Interviewer: How does a binder grip a surface where oily side chains lie among acidic ones? It has to cover the first without leaving the second short of polar partners. That is the problem at this site on a probable nicotinate-nucleotide adenylyltransferase from the Bacteroidota/Chlorobiota group.

The target is: MKTNIGLFGGAFDPIHLGHVAVVDSLLHHPELDEVWVVPTFHPSHRDKATIPFDDRVRLCETVFRDAPKVKVQALEKYLPPPSYTLKTLEFLQNEHPDYDFILCMGEDSARSLHQWFGYEQIIEKHRIFVAQRSESHKSDYDSDVRFHIEVIDHPMIDISSTESRERIVMHKALDEFLPEPVLTYLKEHPTLFH

The starting binder, a nanobody, is: QVQLQESGGGLVQAGGSLRLSCAASGTSFRILSMGWYRQAPGKEREFVATINSKGGTNYADSVKGRFTISRDNAKNTVYLQMNSLKPEDTAVYYCAVYNIRSGRYSYWGQGTQVTVSS

In silico complex, binder last:
């Protein structure tokens, strides 16, 4: 019987409480044995990461240090660029033939999933979990994507995207949307987001 | 700060049942996940069961099928129904609340003793 791993990728630039809440939801899903957090080494050409890769990995490791069912994987820095999810999945499946990797993502990623490099190979070989807000009444997902995803309930968090952006821009009470290790990091790097 | 009030522990014969409860109060943040850990004498504290705000549950293998965790979100109260108790279930049971800012369970009650006699 194979071990089911939820693979949760992202830039984590930085990791925020929305990410932490998704991981907690995945850990309570009956079909997942572990959750692997995979920081992206080469984010898309849209924007460079503000926080260096090794620091993003260490922040994730610190946030999840007491969660033995969560593993942070720095593997993408050892893969050829660009950082395609298909290539990460192929590498992991070859390294762990006794595991099944389930791709986990949020709504925004799911809306563009059909445009990902190797989309058809991904959906053929891997289950896909999408964390979706329960109040969503209409899916904007591509019609093909809708047949290949499994929606999971996203826990309600008292942090909105609007409030989070306003607090970052205004340098106000960040402790409501950022984990404690990230707050410490920002104090040690005060000009990073100015 | 979160204040946690546990109740329901006690002495029970093997094969018996107990129901623990824990109410959380005094929080300035929304409580996401709650649960139970236990510590037997001379052993490390170990995970027993947790439940998120949507009713998703997670159980240690040693208790799955015997214990049931449940939650009343309006009261911020978590319950642990413990059936088919065994002597190895003897421990201090701690109520725990998930601290999303640290990514771990970091708010703890005082603990309640459960003793299962053979």
């Amino acid at each position: 019987m194979k071990t089911n791993i939820g693979l949760f990728g992202g830039a984590f630039d930085p990791i925020h409480l929305g990410h932490v809440a998704v991981v907690d939801s995945l850990l309570h899903h009956p079909e997942l044995d572990e959750v692997w957090v995979v920081p992206t080494f080469h984010p898309s050409h849209r924007d460079k990461a503000t926080i260096p890769f090794d620091d993003r990995v260490r922040l994730c490791e610190t946030v999840f240090r007491d969660a033995p069912k969560v593993k942070v994987q720095a593997l993408e820095k050892y893969l050829p660029p660009p950082s395609y999810t298909l290539k990460t999945l192929e590498f992991l499946q070859n390294e762990h033939p006794d595991y099944d990797f389930i791709l986990c993502m949020g709504e925004d990623s799911a809306r563009s999933l059909h445009q990902w490099f190797g989309y058809e190979q991904i959906i053929e070989k891997h289950r896909i979990f999408v964390a979706q807000r329960s109040e969503s009444h209409k899916s904007d997902y591509d019609s093909d994507v809708r047949f290949h995803i499994e929606v999971i309930d996203h826990p309600m968090i008292d942090i909105s995207s609007t409030e989070s952006r306003e607090r970052i821009v205004m340098h106000k009470a960040l402790d409501e949307f950022l984990p404690e290790p990230v707050l410490t990091y920002l104090k040690e790097h005060p000009t990073l987001f100015h | 700060q979160v204040q946690l009030q546990e109740s329901g522990g006690g002495l029970v014969q093997a094969g018996g049942s107990l129901r623990l409860s824990c109410a959380a109060s005094g929080t300035s943040f929304r409580i996401l996940s709650m649960g139970w850990y236990r510590q037997a004498p001379g052993k490390e504290r170990e995970f027993v069961a947790t439940i998120n705000s949507k009713g998703g549950t997670n159980y240690a293998d040693s208790v799955k099928g015997r214990f049931t965790i449940s939650r009343d979100n309006a009261k911020n109260t978590v319950y642990l129904q413990m059936n088919s108790l065994k002597p190895e279930d003897t421990a201090v049971y701690y109520c725990a609340v998930y601290n999303i800012r640290s990514g771990r369970y970091s708010y703890w009650g005082q603990g309640t003793q459960v003793t299962v006699s053979s």

Designer: Every structure and outcome here is predicted rather than measured. Numbering runs sequentially along each chain, with no antibody scheme. Mutations are always in the binder, and each variant is built on the running best.

Interviewer: Take G56T and Y98V. G56, in CDR2, grazes target H28, and Y98, in CDR3, rests on target D24. Should we expect the binder to improve?

Designer: No, expect a decline. The variant has no reliable predicted pose. Valine may be too short to cover target D24, but either mutation could be responsible.

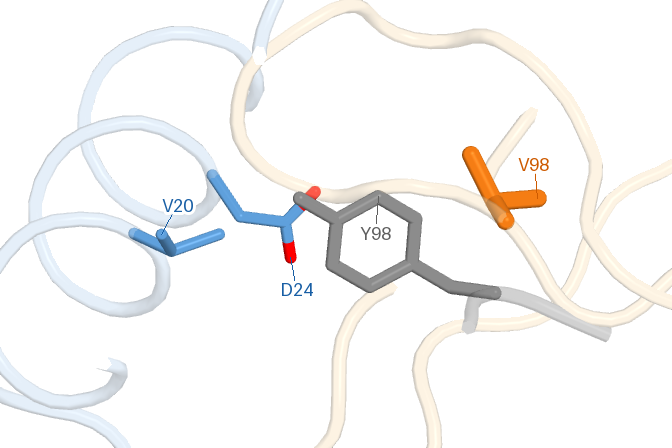
Y98V near target V20 and D24, with the variant laid onto the earlier pose, the old side chain gray, the new one orange and target residues blue. Each close-up shows one of several predicted models, with close polar atoms joined by dashes; the text goes by what most predictions agree on, which may be fewer bonds.

Interviewer: L32, in CDR1, brushes target M156, while R101 hydrogen-bonds to the backbones of target D175 and E180. What would you expect from L32Y with R101K?

Designer: Weaker binding, likely, with no trustworthy pose to inspect. Lysine keeps the charge but may not reproduce arginine's hydrogen-bonding geometry, and the bulkier tyrosine could also contribute.

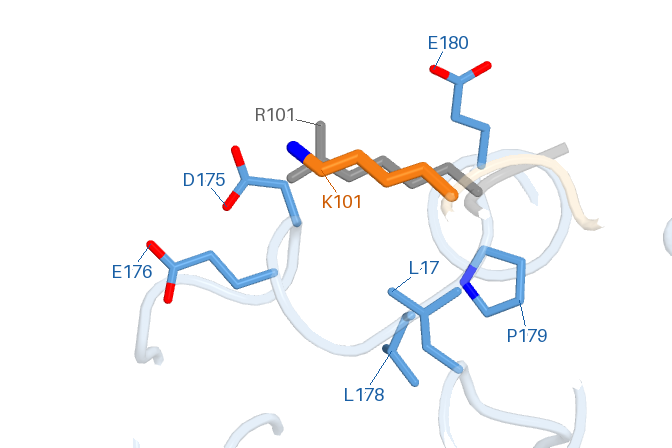
R101K with target L17, D175 and E180.

Interviewer: R30 lies against target M156 and hydrogen-bonds to its backbone, and T50 hydrogen-bonds to target H28. Would R30F with T50N disrupt binding?

Designer: Yes, predicted binding weakens, and the placement is uncertain. Phenylalanine's side chain cannot donate a hydrogen bond, and asparagine positions its polar atoms differently from threonine. Either might matter.

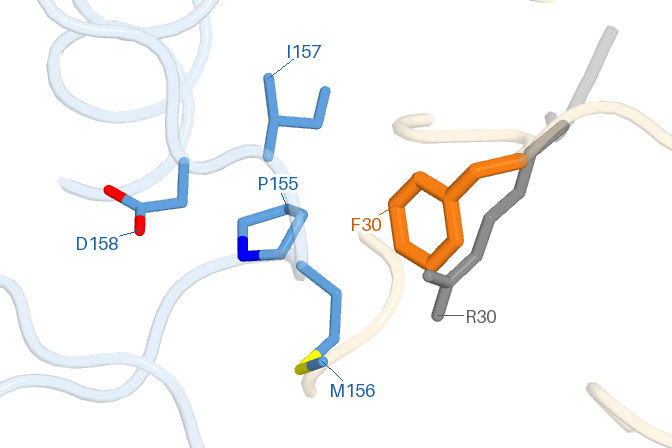
R30F beside target P155 through D158.

Interviewer: T57 only skims target H28, and S102 skims target V63 and E180. Would T57G with S102A raise or lower binding?

Designer: Lower it, according to the prediction, which gives no dependable pose. Such faint original contacts don't explain the loss.

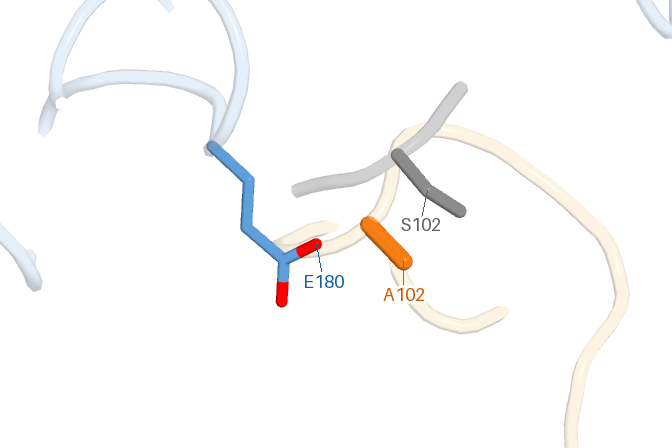
S102A beside target E180.

Interviewer: S33 hydrogen-bonds to target D24, the residue Y98 covers. Should we expect improvement from S33T with Y98N?

Designer: No, expect a decline, so the starting design stays. No convincing pose emerges. Altering both neighbours of that aspartate may spoil the fit around it.

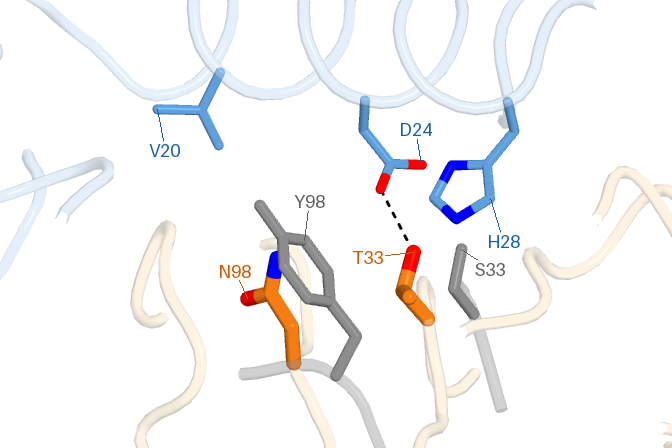
S33T and Y98N with target V20, D24 and H28.

Interviewer: What would you expect from N58A and Y98R? N58 hydrogen-bonds to target K69, and Y98 still sits against target D24.

Designer: Expect stronger binding, probably, and this becomes the running best. R98 forms a salt bridge with target D24, while A58 just brushes target L27 and H28. Binder L32 and T50 gain packing against target D24 and H28 respectively, though I100 loses its packing with target A21. Charge pairing plausibly helps, but so might N58A.

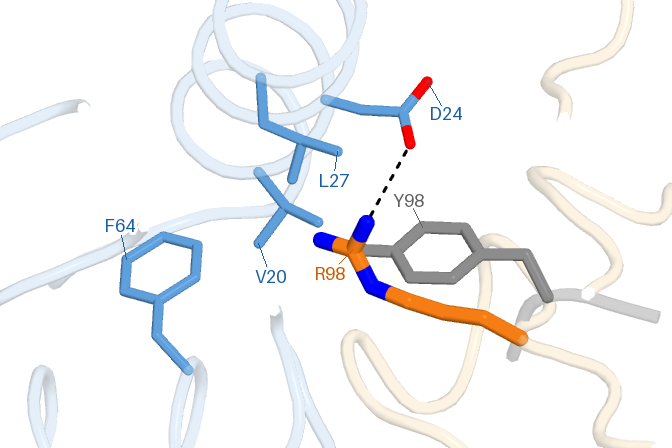
Y98R with target V20, D24, L27 and F64.

Interviewer: Would K54Q, R98H and G103M disrupt binding? R98 holds that salt bridge, K54 grazes target D153 and H154, and G103 grazes target V20 and V63.

Designer: Yes, binding is predicted to suffer, with no clear pose. Histidine is shorter and mostly neutral, so it probably gives up the bridge, and methionine may be too long for its spot.

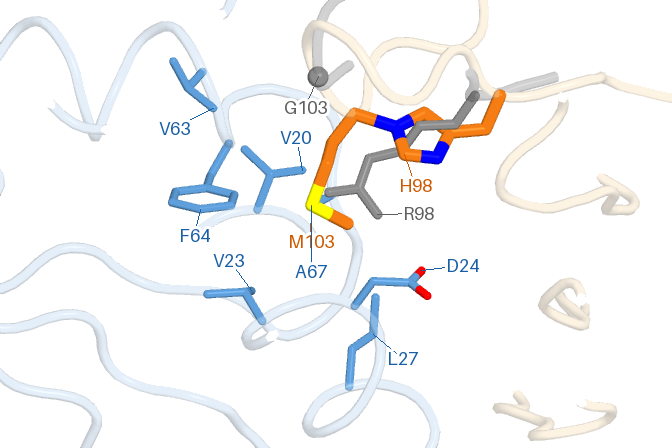
G103M and R98H with target V20, D24, V63 and F64.

Interviewer: At those same lightly contacting positions, would K54S with G103V raise or lower binding relative to the running best?

Designer: Lower it, and the predicted drop is large. With no reliable pose, the contacts offer no explanation, and neither mutation can be blamed alone.

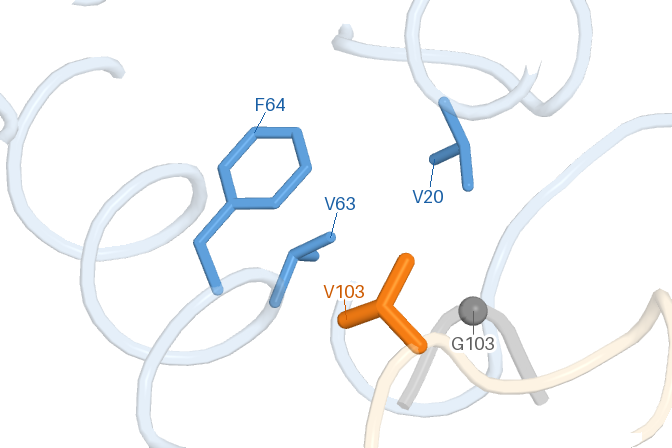
G103V with target V20, V63 and F64.

Interviewer: Now K54S, R98Y and S102K. K54 skims target D153 and H154, R98 pairs with target D24, and S102 skims target P179, E180 and P181. Should we expect improvement?

Designer: Yes, a large improvement is expected, making this the running best. K102 lies against target E180, Y98 covers target V20 and D24, and S54 stays marginal. I100 regains target A21, while binder L32 and F47 lose packing with target D24 and P68. A lysine beside a glutamate is a plausible gain, though it isn't isolated. Evidently the salt bridge at 98 is dispensable.

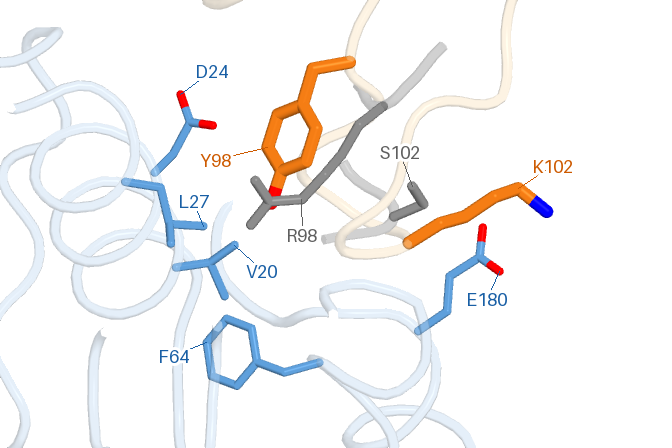
R98Y and S102K with target V20, D24 and E180.

Interviewer: What would you expect from S54K, A58N and I100L? S54 brushes target D153 and H154, A58 brushes target L27 and H28, and I100 nestles against target L17, V20 and A21.

Designer: Expect much weaker binding. Yet K54 now meets target D153, N58 and the backbone of binder Y59 hydrogen-bond to target K69, and L100 adds target I157 to isoleucine's partners. The contacts don't explain the fall; a busier interface isn't necessarily a better one.

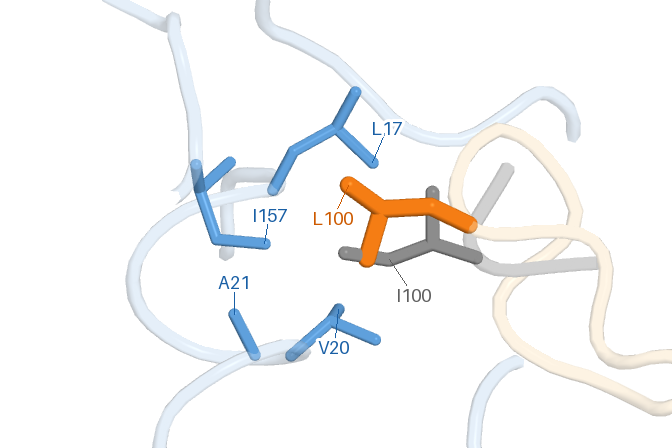
I100L with target L17, V20, A21 and I157.

Interviewer: Would R30L with I100V disrupt binding? R30 now only grazes target P155 and M156, and I100 occupies that same hydrophobic patch.

Designer: Yes, severely in the prediction, and the pose becomes uncertain. Valine is a carbon smaller and may underfill the patch, although R30L could share the blame.

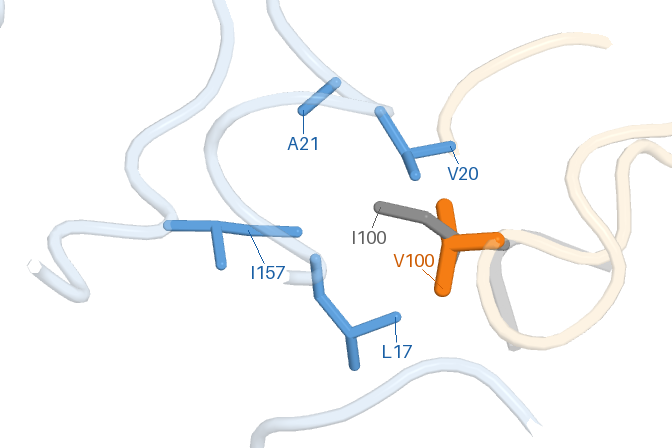
I100V with target L17, V20, A21 and I157.

Interviewer: N52 rests on target H28, I100 on its patch, and K102 on target E180. Would N52S, I100L and K102S raise or lower binding?

Designer: Lower it, the prediction says. S52 still meets target H28, and L100 again reaches target I157, but S102 merely skims target V63 and E180. Losing the lysine is a reasonable suspect, as is leucine, which appears in another losing variant.

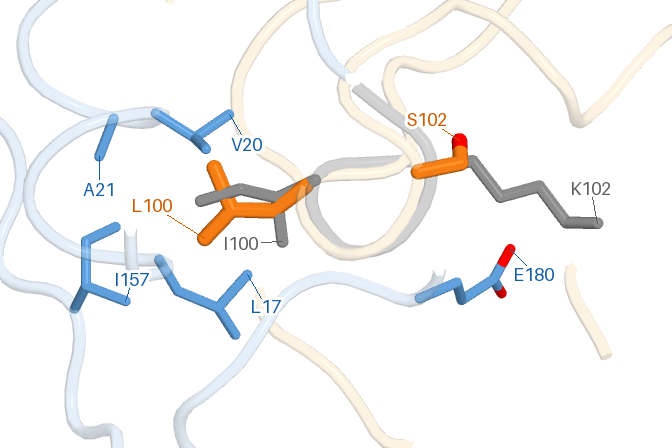
I100L and K102S with target L17, V20, A21, I157 and E180.

Interviewer: Should we expect improvement from R30S, S54G and G103A? All make only light contact: R30 with target P155 and M156, S54 with target D153 and H154, and G103 with target V20 and V63.

Designer: Yes, improvement is expected, and all three carry forward. A103 settles against target V63, S30 grazes target D158, and G54 has no consistent partner. Binder L32 regains target D24, and binder R104 no longer sits near the like-charged target R65. The added methyl and reduced repulsion may both help.

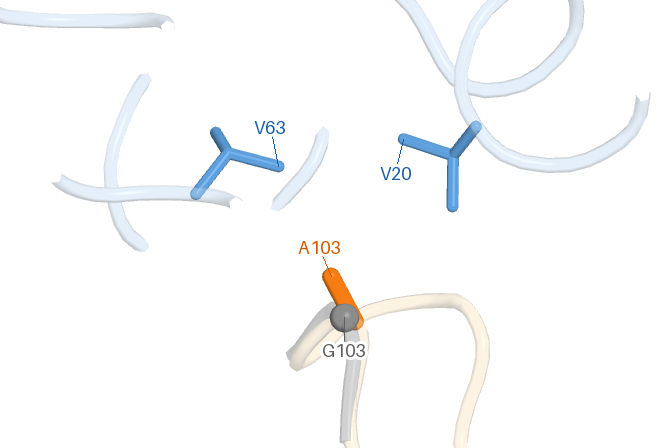
G103A with target V20 and V63.

Interviewer: S33 hydrogen-bonds to target D24, while Y105 brushes target D24 and H28. What would you expect from S33N with Y105R?

Designer: Expect much weaker binding. The pose shifts: N33 keeps the hydrogen bond, and R105 grazes target D66. Binder N52 gains a hydrogen bond to target D24 and binder F47 meets target P68 and K69, but L32, Y98 and I100 lose packing with target D24, V20 and A21 respectively. The shift seems to cost more at the central helix than it gains.

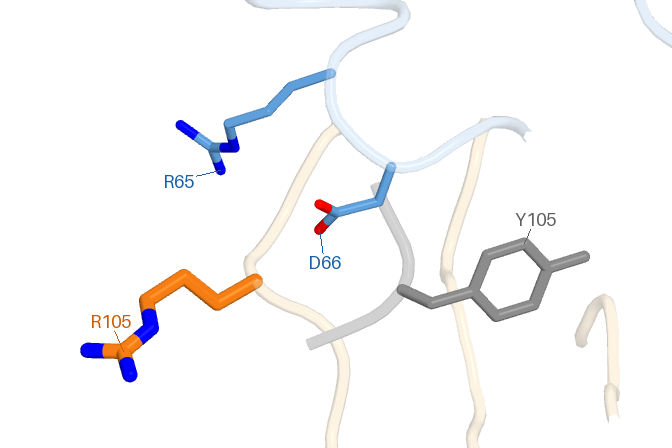
Y105R near target R65 and D66, with the old binder laid onto the new pose.

Interviewer: Would S30R with A103V disrupt binding? S30 skims target D158, and A103 rests on target V63.

Designer: No, predicted binding improves, giving a new running best. V103 fits against target V20, V63, F64 and P179, and R30 hydrogen-bonds to the backbone of target M156. Binder L32, Y98 and R101 lose packing with target D24, V20 and D175 respectively. Filling a hydrophobic pocket probably helps, as may the restored hydrogen bond. Valine at 103 was in a much poorer variant earlier, alongside R98 and S102, so its value may depend on its neighbours.

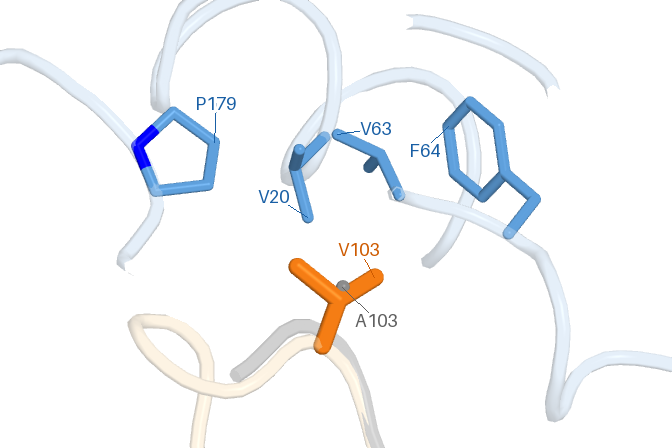
A103V with target V20, V63, F64 and P179.

Interviewer: T57 shares a backbone-to-backbone hydrogen bond with target H28, and V103 fills that pocket. Would T57I with V103R raise or lower binding?

Designer: It is expected to lower it sharply, with no credible pose. A long, charged arginine probably suits that oily pocket poorly, though T57I may contribute.

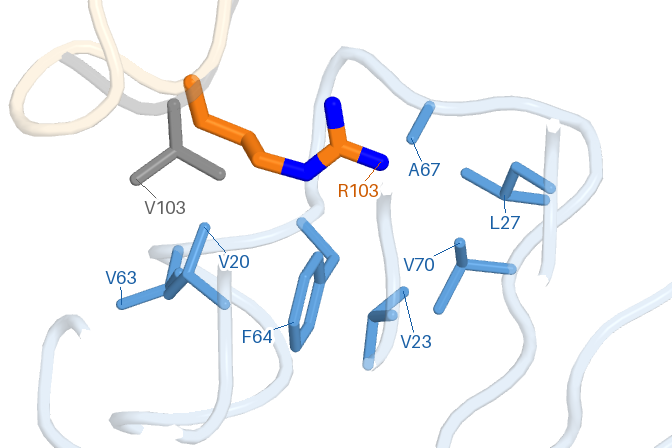
V103R with target V20, V23, L27, V63 and F64.

Interviewer: Should we expect improvement from N52T, G56R and Y105F? N52 lies against target H28, G56 grazes it, and Y105 grazes both it and target D24.

Designer: No, expect a steep decline. The placement is unresolved. All three border target H28, and replacing glycine with arginine might crowd that area or strain CDR2.

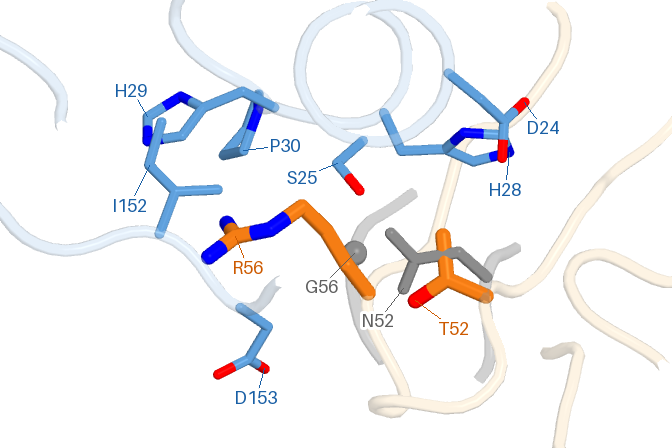
G56R and N52T with target D24, S25, H28 and D153.

Interviewer: What would you expect from I51L with Y105D? I51 lightly touches target H28, and Y105 still brushes target D24 and H28.

Designer: Expect far weaker binding, again without a dependable pose. Aspartate could be repelled by target D24. But every variant replacing Y105 fares badly, so the tyrosine may instead help shape the loop. None changes it alone.

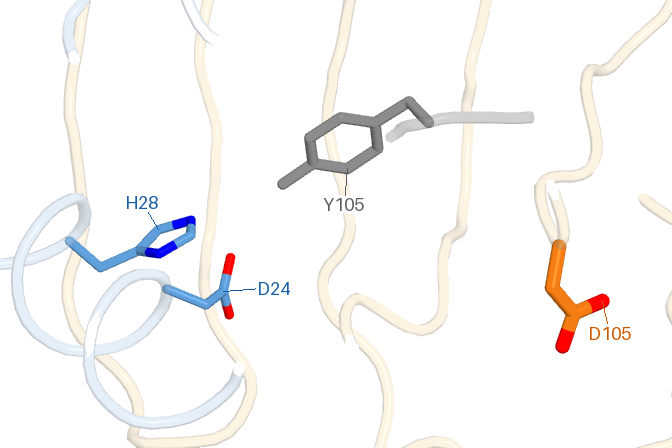
Y105D near target D24 and H28, with the variant laid onto the earlier pose.

Interviewer: Which design is best overall?

Designer: The one produced by S30R with A103V. Its net mutations from the start are K54G, N58A, S102K and G103V. It is predicted to bind far better than the starting nanobody, with a confidently modelled interface.

Its sequence is: QVQLQESGGGLVQAGGSLRLSCAASGTSFRILSMGWYRQAPGKEREFVATINSGGGTAYADSVKGRFTISRDNAKNTVYLQMNSLKPEDTAVYYCAVYNIRKVRYSYWGQGTQVTVSS

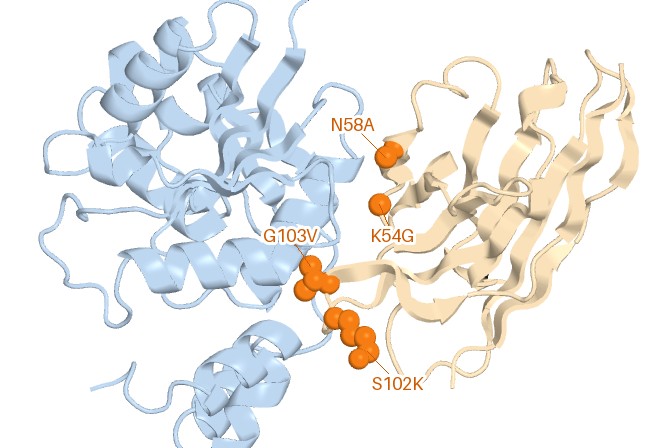
The whole final complex, with the target pale blue, the binder pale orange and side chains that differ from the start as orange spheres.

Interviewer: So what does this target want from a binder?

Designer: The predictions favor a CDR3 with closely fitted hydrophobic residues flanked by positive charges. Isoleucine at 100 covers target V20 and A21, valine at 103 fills the pocket by target V63, F64 and P179, and tyrosine at 98 lies over target D24. Binder K102 and R104 form salt bridges with target E180 and D66, while R101 hydrogen-bonds to the target backbone at D175 and E180.

The other loops supply mostly polar partners: S33 for target D24, R30 for the backbone of target M156, and T50, N52 and T57 for target H28. Small residues suffice at binder positions 54 and 58.

The predictions disfavor variants with long or charged side chains at 103, leucine or valine at 100, larger residues at 56, or replacements for Y105. Because the mutations come in groups, these are leanings rather than single-residue rules, and extra contacts alone don't promise stronger predicted binding.